Client: The target is a GNAT family acetyltransferase from Propionibacteriaceae.

Target sequence: MAPPRYRSARRDESLLVAALTMQAARAEGRTIPEKFMDRFAETWLALDGQHPVWICEFDGEHVGFLQAARIRPLPWPGVSGGGELREERLFVRAEHAAQGFDVGLRAAAAAWSASRGVRWVPADG

Starting nanobody sequence: QLQLVESGGGLVQAGGSMRLSCAASRNVILFYAGWHRQAPGKQRELVAKIFGSTITYADSVKGRFTISRDNTKNTVYLQMNSLKVEDTAVYYCAAIDMVTFDLYWGQGTQVTVSS

Here is the predicted structure of the unmutated complex.
């Protein structure tokens, strides 16, 4: 059995990210509006780069994702830094909940942040 | 698991017509069904989609392409008329299962339009 893989979602993967988002929303008991997919795709393209997403691949399937936000405060004298990457949403399919994929997704976001001098802010847990 | 199998691609002269088919491996209620294409060196782009009762086309194919669905055969079609050389691409079928919201892609079928 191959190990899980963690990767950034590409700009042209709005359909995949929307599908995973709908899985997460349903797990929280939310109803999917009729035009959700169109709104998601438009927003995904319009906000390109502002909400990075990592995807967990396992056994030929996309089994989870982490959505984050880049946050950059206005400049202030004497304060420096690359801003923050803040966790917005983390989802792992229920049949995989005990396999550490949540840890792996957070590790991928943290590694991305470290490589760019950005402070990683996971969700309170 | 759902498998999507595209067929109908091949070589066609500019101005010609071609119909692509995408057959699902089992009976499934689809939240989304669509055709996407990828030309060499370009990103994959939407061509046509069916979402609920709404059909949407990319501007570049409006009036020339028609997407349709046959529920009895679990098959989605793309009728391509007035083909242009710039329609040359690998065409992929995509579907999202209504029950699981899993996204599936077919392996793709090559469409080549010669001048």
């Amino acid at each position: 059995m191959a190990p899980p893989r963690y990767r950034s979602a590409r700009r042209d993967e709005s359909l995949l990210v929307a599908a995973l988002t709908m899985q997460a929303a349903r797990a929280e008991g939310r109803t999917i509006p009729e035009k959700f997919m169109d709104r998601f795709a438009e927003t995904w393209l319009a906000l390109d780069g502002q909400h990075p997403v990592w995807i967990c691949e396992f056994d030929g399937e996309h089994v989870g994702f982490l959505q984050a936000a880049r946050i950059r405060p206005l400049p202030w004298p004497g304060v420096s830094g690359g801003g923050e990457l803040r966790e917005e949403r983390l989802f792992v399919r229920a049949e995989h909940a005990a396999q550490g994929f949540d840890v792996g997704l957070r590790a991928a976001a943290a590694a991305w942040s470290a490589s760019r001098g950005v402070r990683w802010v996971p969700a309170d847990g | 698991q759902l498998q999507l199998v595209e067929s109908g691609g091949g070589l066609v002269q500019a101005g010609g017509s071609m119909r692509l088919s995408c057959a699902a491996s089992r009976n499934v209620i689809l939240f989304y069904a669509g055709w996407h294409r990828q030309a060499p060196g370009k990103q994959r782009e939407l061509v046509a989609k069916i979402f609920g009762s709404t059909i949407t086309y990319a501007d570049s194919v409006k009036g020339r392409f028609t997407i349709s669905r046959d529920n009895t055969k679990n098959t989605v079609y793309l009728q391509m008329n007035s083909l242009k050389v710039e329609d040359t691409a690998v065409y992929y079928c995509a579907a999202i299962d209504m029950v699981t919201f899993d996204l599936y892609w077919g392996q793709g079928t090559q469409v080549t339009v010669s001048s």

Consultant: Nothing here is measured, and all structures and effects on binding are computed predictions.

Client: Is the binder's I96L mutant a gain, a loss or neutral for binding?

Consultant: A large predicted loss. Ile96 in CDR3 rests against the target's Leu15, Met22 and Met37, whereas the mutant has no reliable bound pose. Both side chains are hydrophobic, so isoleucine's branching near the backbone may be what suits this spot.

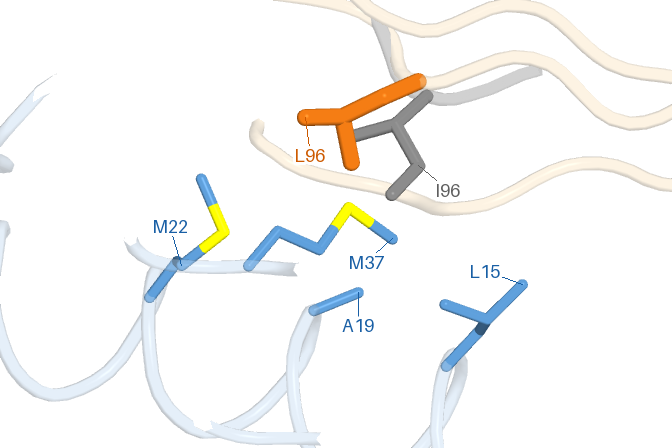
I96L near target Leu15, Met22 and Met37, with the old side chain gray, the new one orange and target residues blue. In every panel, a dashed line is a polar contact in that particular model; only those that persist from model to model count as bonds in the text.

Client: Does F101D with D102E retain less affinity than the reference, our best design so far?

Consultant: Yes, far less is predicted. In CDR3, Phe101 contacts target Met22, Gln23, Arg26 and Ile32, while Asp102 hydrogen-bonds to target Gln23 and forms a salt bridge with Arg93. The mutant cannot be placed with confidence. Burying a charge at 101 is plausibly costly, but the substitutions aren't separated.

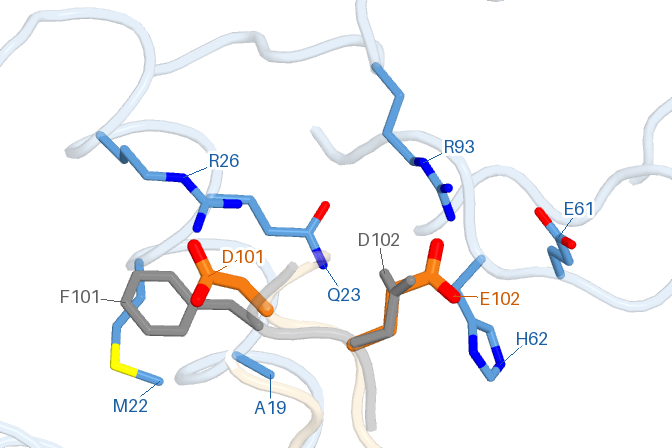
F101D and D102E overlaid on the earlier pose, near target Met22, Gln23, Arg26 and Arg93.

Client: Does F101L with L103F bind more tightly than the reference?

Consultant: No, predicted binding is weaker. The binder's Leu101 doesn't reach target Ile32, and Phe103, also in CDR3, keeps leucine's contacts with target Leu15 and Leu16. Binder Tyr32 and Ile96 pick up target Met37 and Ala19 respectively, but framework Trp105 loses target Leu15.

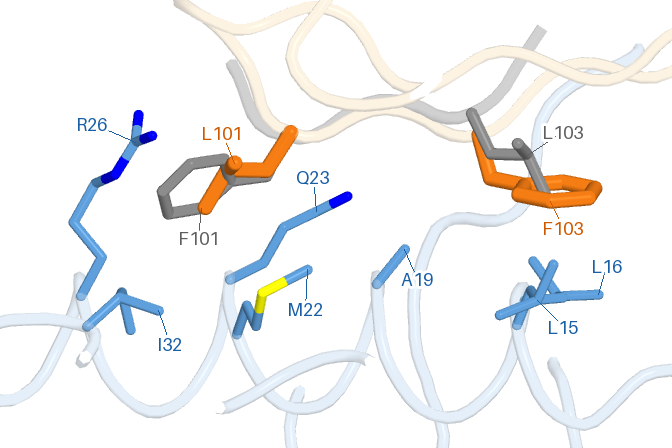
F101L and L103F beside target Leu15, Leu16, Met22 and Ile32.

Client: What do you predict for complex formation with Y32E and F101G?

Consultant: It is predicted to be strongly disfavoured. Tyr32 in CDR1 normally touches target Leu15, and binder Phe101 covers the patch around target Met22. With a carboxylate and a glycine instead, no convincing complex emerges, probably because so much hydrophobic surface is gone.

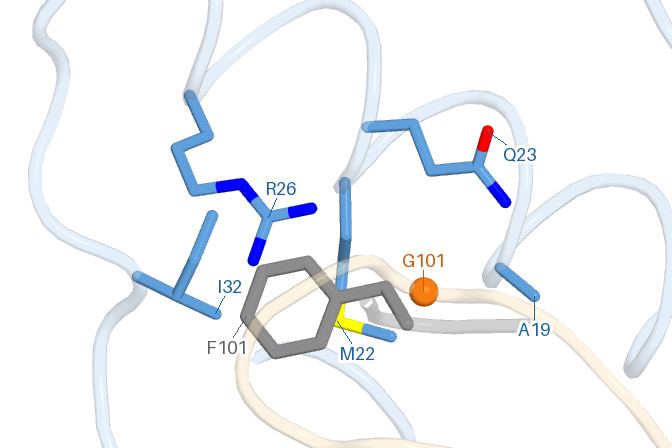
F101G overlaid on the earlier pose, near target Met22, Gln23, Arg26 and Ile32.

Client: Tell me whether F101L alone gains or loses affinity.

Consultant: Neither, as predicted affinity is about the same. Leucine gives up target Ile32 but keeps Met22, Gln23 and Arg26, along with the backbone hydrogen bond to Gln23. The ring seems dispensable, which points to L103F as the liability in the earlier pair. The starting design remains the reference.

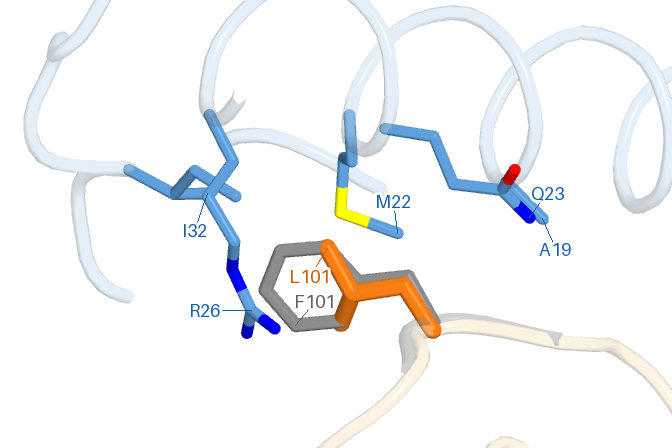
F101L beside target Met22, Gln23, Arg26 and Ile32.

Client: Does F51L outperform the reference at binding?

Consultant: Yes, it is predicted to. Phe51 in CDR2 lies against target Glu34, Lys35 and Met37, and leucine keeps only Met37. However, binder Tyr32 now reaches Met37 too, and binder Ser53 gains a backbone hydrogen bond to Glu34. The smaller side chain may let its neighbours settle closer. F51L joins the reference.

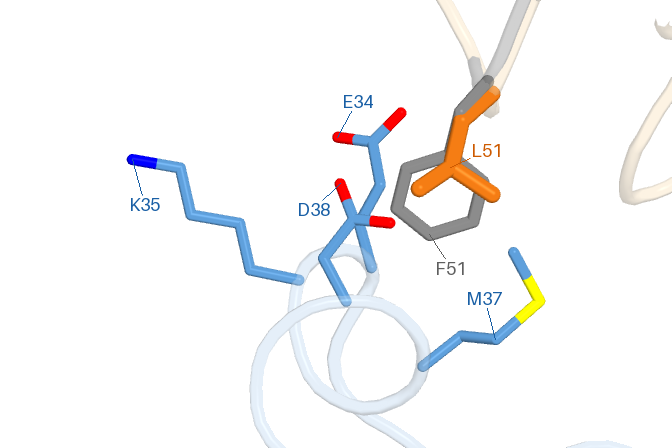
F51L beside target Glu34, Lys35, Met37 and Asp38.

Client: How would you label L103F on this new reference: gain, loss or neutral?

Consultant: A predicted loss. Phenylalanine still touches target Leu15 and Leu16, but binder Ile96 and Trp105 both lose Leu15. Ile96 gains target Ala19 and Met22, and binder Thr100 gains a backbone hydrogen bond to target Arg26, apparently without compensating. The ring may crowd its neighbours off Leu15.

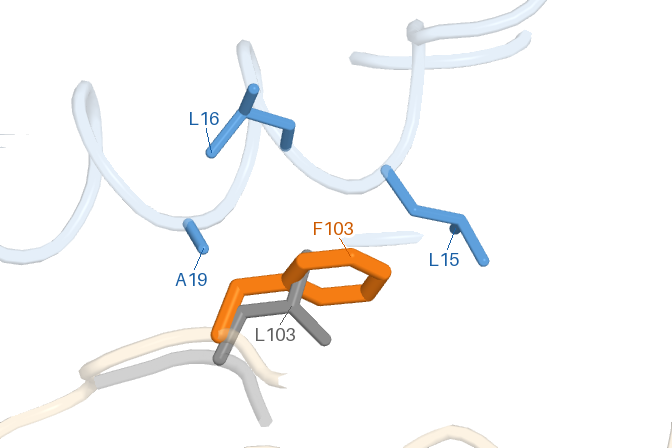
L103F beside target Leu15, Leu16 and Ala19.

Client: Does V99D retain less affinity than the reference?

Consultant: Yes, much less, by prediction. Val99 in CDR3 makes a backbone hydrogen bond to target Arg26, and the mutant has no dependable pose. An acid near arginine sounds attractive, but a backbone bond needs no charged side chain.

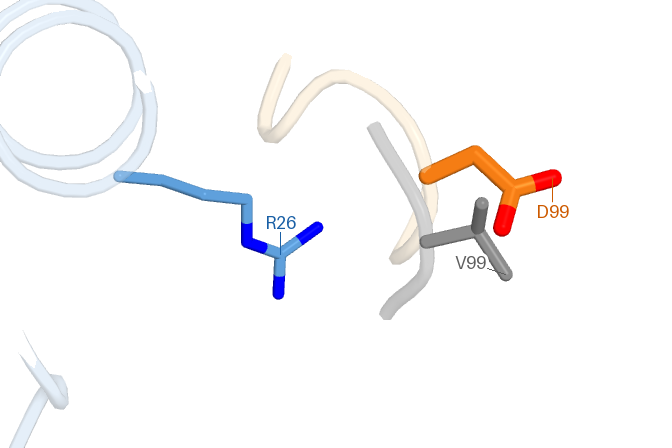
V99D overlaid on the earlier pose, near target Arg26.

Client: Does F101Y bind the target more tightly?

Consultant: No, modelled binding is far weaker. Binder Phe101 fits among target Met22, Gln23, Arg26 and Ile32, while the tyrosine mutant's placement is uncertain. Since leucine is tolerated, the added hydroxyl may lack either room or a hydrogen-bond partner.

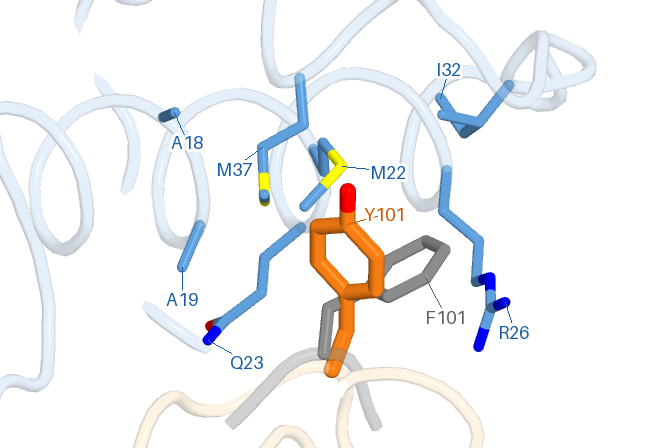
F101Y overlaid on the earlier pose, near target Ala19, Met22, Ile32 and Met37.

Client: Predict how G52R with F101L affects complex formation.

Consultant: It is predicted to be favoured. Position 52 in CDR2 only grazes target Glu34, as glycine or arginine. Binder Leu101 gives up target Ile32, and binder Ser53 loses its bond to Glu34, so the contacts don't explain the gain. Arginine might complement the nearby acidic surface, but it is never tried alone. Both substitutions join F51L in the reference.

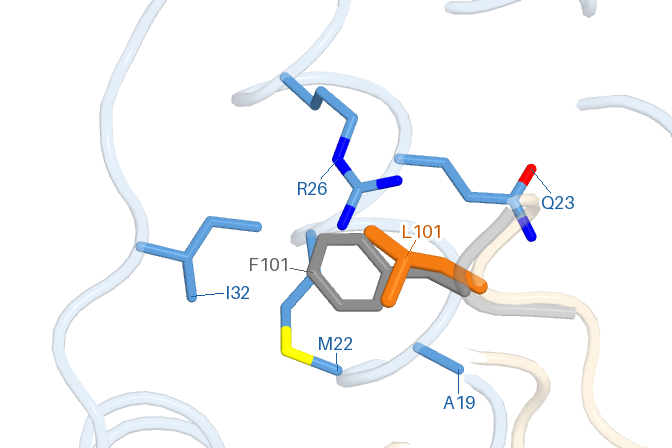
F101L beside target Met22, Gln23, Arg26 and Ile32.

Client: On that background, does V99D gain or lose affinity?

Consultant: It loses predicted affinity. Aspartate keeps valine's backbone hydrogen bond to target Arg26 without adding a salt bridge, and binder Phe31 loses target Met37. The charge seems to earn nothing here.

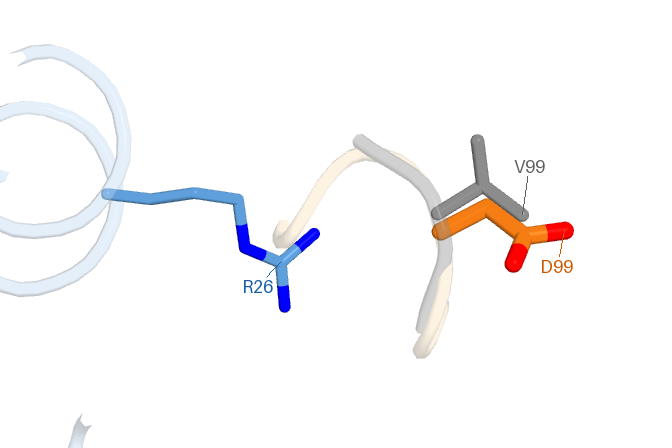
V99D beside target Arg26.

Client: Does L103F outperform the current reference?

Consultant: No, it is predicted to underperform. Its contacts with target Leu15 and Leu16 persist, and a backbone bond to target Arg26 shifts from binder Met98 to Thr100. Binder Trp105 again loses Leu15, consistent with crowding by the larger side chain.

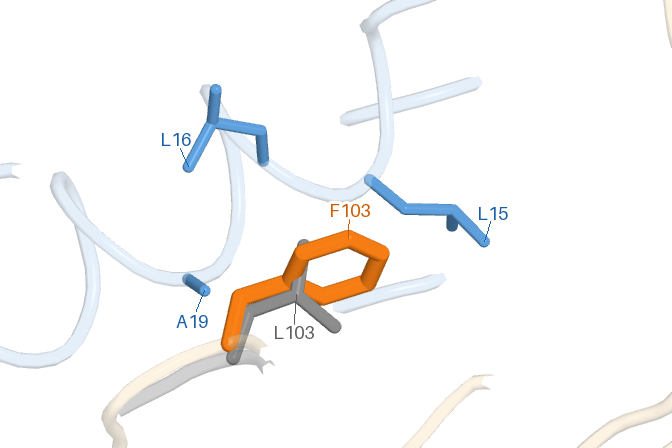
L103F beside target Leu15, Leu16 and Ala19.

Client: Is F31L with V99D a gain, a loss or neutral?

Consultant: Neutral in the prediction, so neither is kept. Phe31 in CDR1 touches target Met22 and Met37, whereas leucine reaches only Met22. Binder Asp99 retains the backbone bond to target Arg26. Because V99D alone does worse on this reference, F31L appears to offset it, though the contacts don't show how.

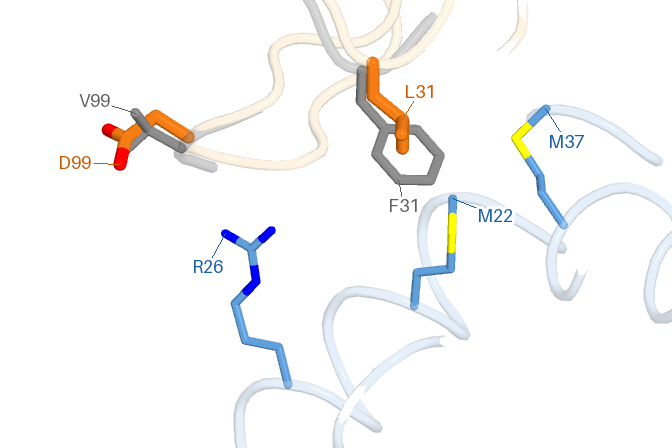
F31L and V99D beside target Met22, Arg26 and Met37.

Client: Does V99D with L103F retain less affinity than the reference?

Consultant: Yes, it is expected to retain less. Position 99 keeps its backbone bond to target Arg26, and 103 stays against target Leu15 and Leu16. Binder Ile96 gains target Ala19, while binder Trp105 once more loses Leu15. Each substitution is unfavourable alone, and pairing them brings no rescue.

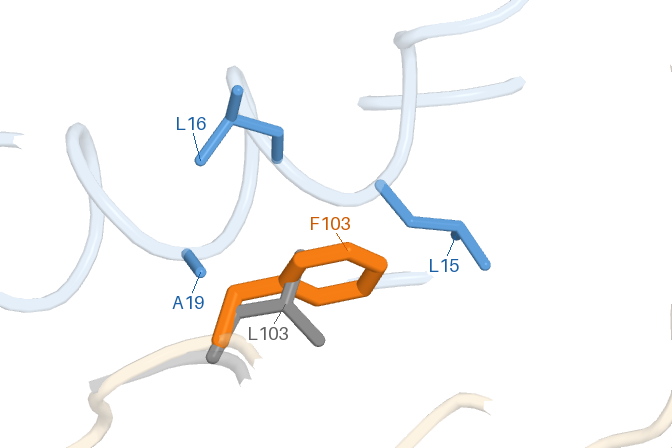
L103F beside target Leu15, Leu16 and Ala19.

Client: Does Y32F bind more tightly than the reference?

Consultant: No, computed binding is far weaker. Like the binder's Tyr32, phenylalanine contacts target Leu15 and Met37, and binder Leu51 even gains target Asp38. Only a hydroxyl is removed, so it seems important, but these contacts don't reveal why.

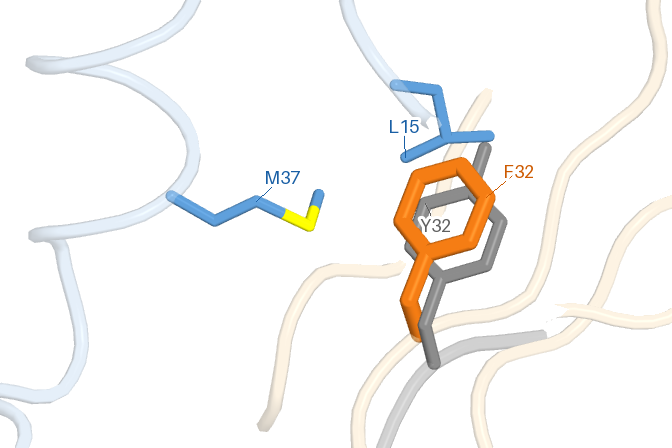
Y32F beside target Leu15 and Met37.

Client: What should M98R do to complex formation?

Consultant: It is predicted to leave it essentially unaffected. Methionine and arginine at this CDR3 position both hydrogen-bond to target Arg26 through the backbone, which may be why the swap matters little. The reference keeps Met98.

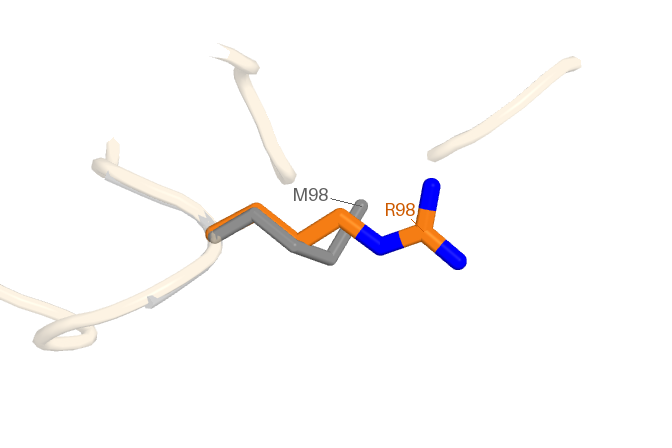
A close-up of M98R in the binder.

Client: Does Y32F with A33M gain or lose affinity?

Consultant: It loses a great deal of predicted affinity. In CDR1, Tyr32 contacts target Leu15 and Met37, while neighbouring Ala33 makes no consistent contact. The mutant yields no trustworthy pose. Y32F alone is already very damaging, so the methionine's effect is unclear.

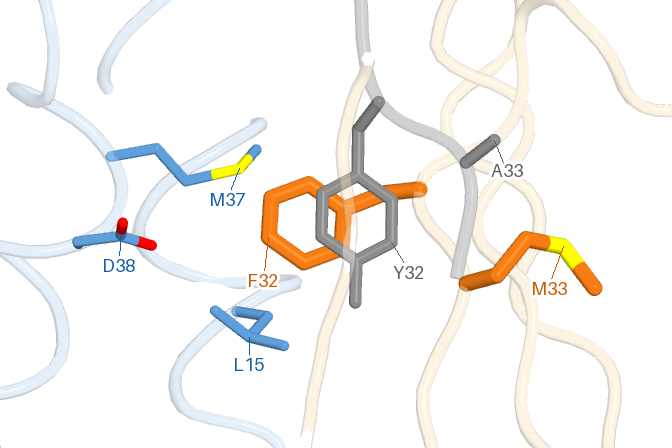
Y32F and A33M near target Leu15, Met37 and Asp38.

Client: Does T56S outperform the reference?

Consultant: No, they are predicted to perform alike. Neither threonine nor serine at this CDR2 position steadily touches the target, so losing a methyl group probably changes little. The reference keeps Thr56.

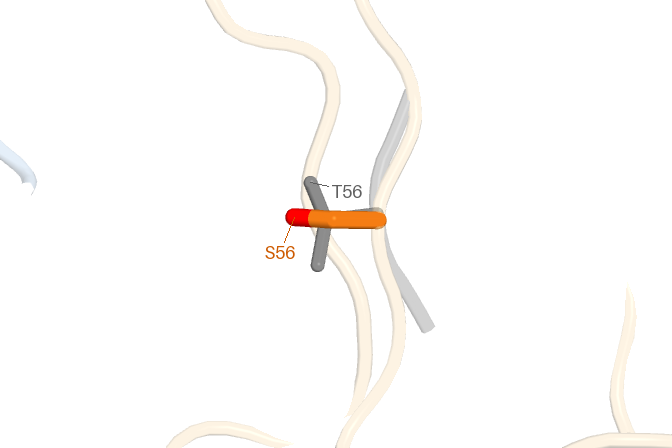
A close-up of T56S in the binder.

Client: Would you call S53G with V99D a gain, a loss or neutral?

Consultant: A predicted loss. Ser53 in CDR2 just brushes target Glu34, and glycine makes no lasting contact. Binder Asp99 keeps the backbone bond to target Arg26, while binder Phe31 loses target Met37. This resembles V99D alone, so S53G can't be assigned the blame.

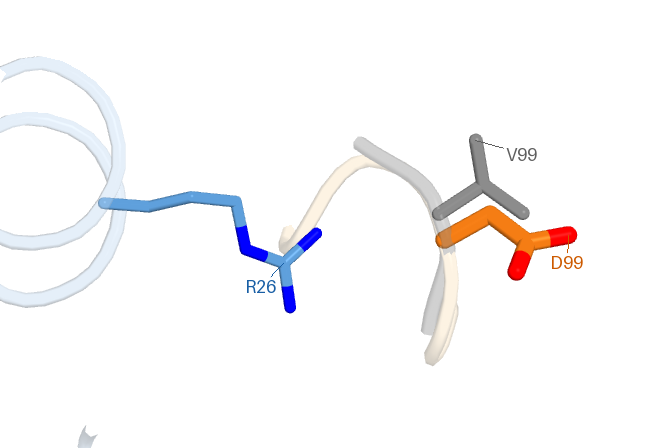
V99D beside target Arg26.

Client: Which design is best overall?

Consultant: The one carrying F51L, G52R and F101L. It is predicted to bind far better than the start, with moderate confidence in the modelled interface.

Final sequence: QLQLVESGGGLVQAGGSMRLSCAASRNVILFYAGWHRQAPGKQRELVAKILRSTITYADSVKGRFTISRDNTKNTVYLQMNSLKVEDTAVYYCAAIDMVTLDLYWGQGTQVTVSS

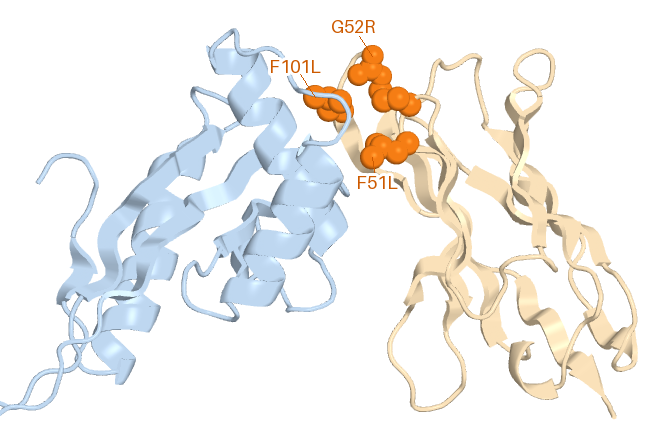
The final complex, with the target pale blue, the binder pale orange and side chains that differ from the start as orange spheres.

Client: What does this target want from a binder?

Consultant: The predictions favour closely fitted hydrophobic side chains over the target's helical Leu15, Leu16, Met22 and Met37. The binder supplies Phe31, Tyr32, Leu51, Ile96, Leu101, Leu103 and Trp105. Shape matters: isoleucine is preferred to leucine at 96, and leucine to phenylalanine at 51 and 103. Position 101 accepts leucine or phenylalanine, whereas 32 wants tyrosine with its hydroxyl.

Around that core, the favoured design keeps salt bridges from binder Lys49 to target Asp38 and from binder Asp102 to target Arg93. Binder Gln1, Thr54 and Asp102 hydrogen-bond to target Glu61, Glu34 and Gln23 respectively, and the CDR3 backbone engages target Arg26 and Gln23. Arginine at binder position 52 is favoured together with Leu101, while 56 tolerates serine and 98 arginine.

The predictions argue against tyrosine at 101, and probably aspartate or glycine there, although those appear only in pairs. They also generally disfavour aspartate at 99, despite the target arginine beside it.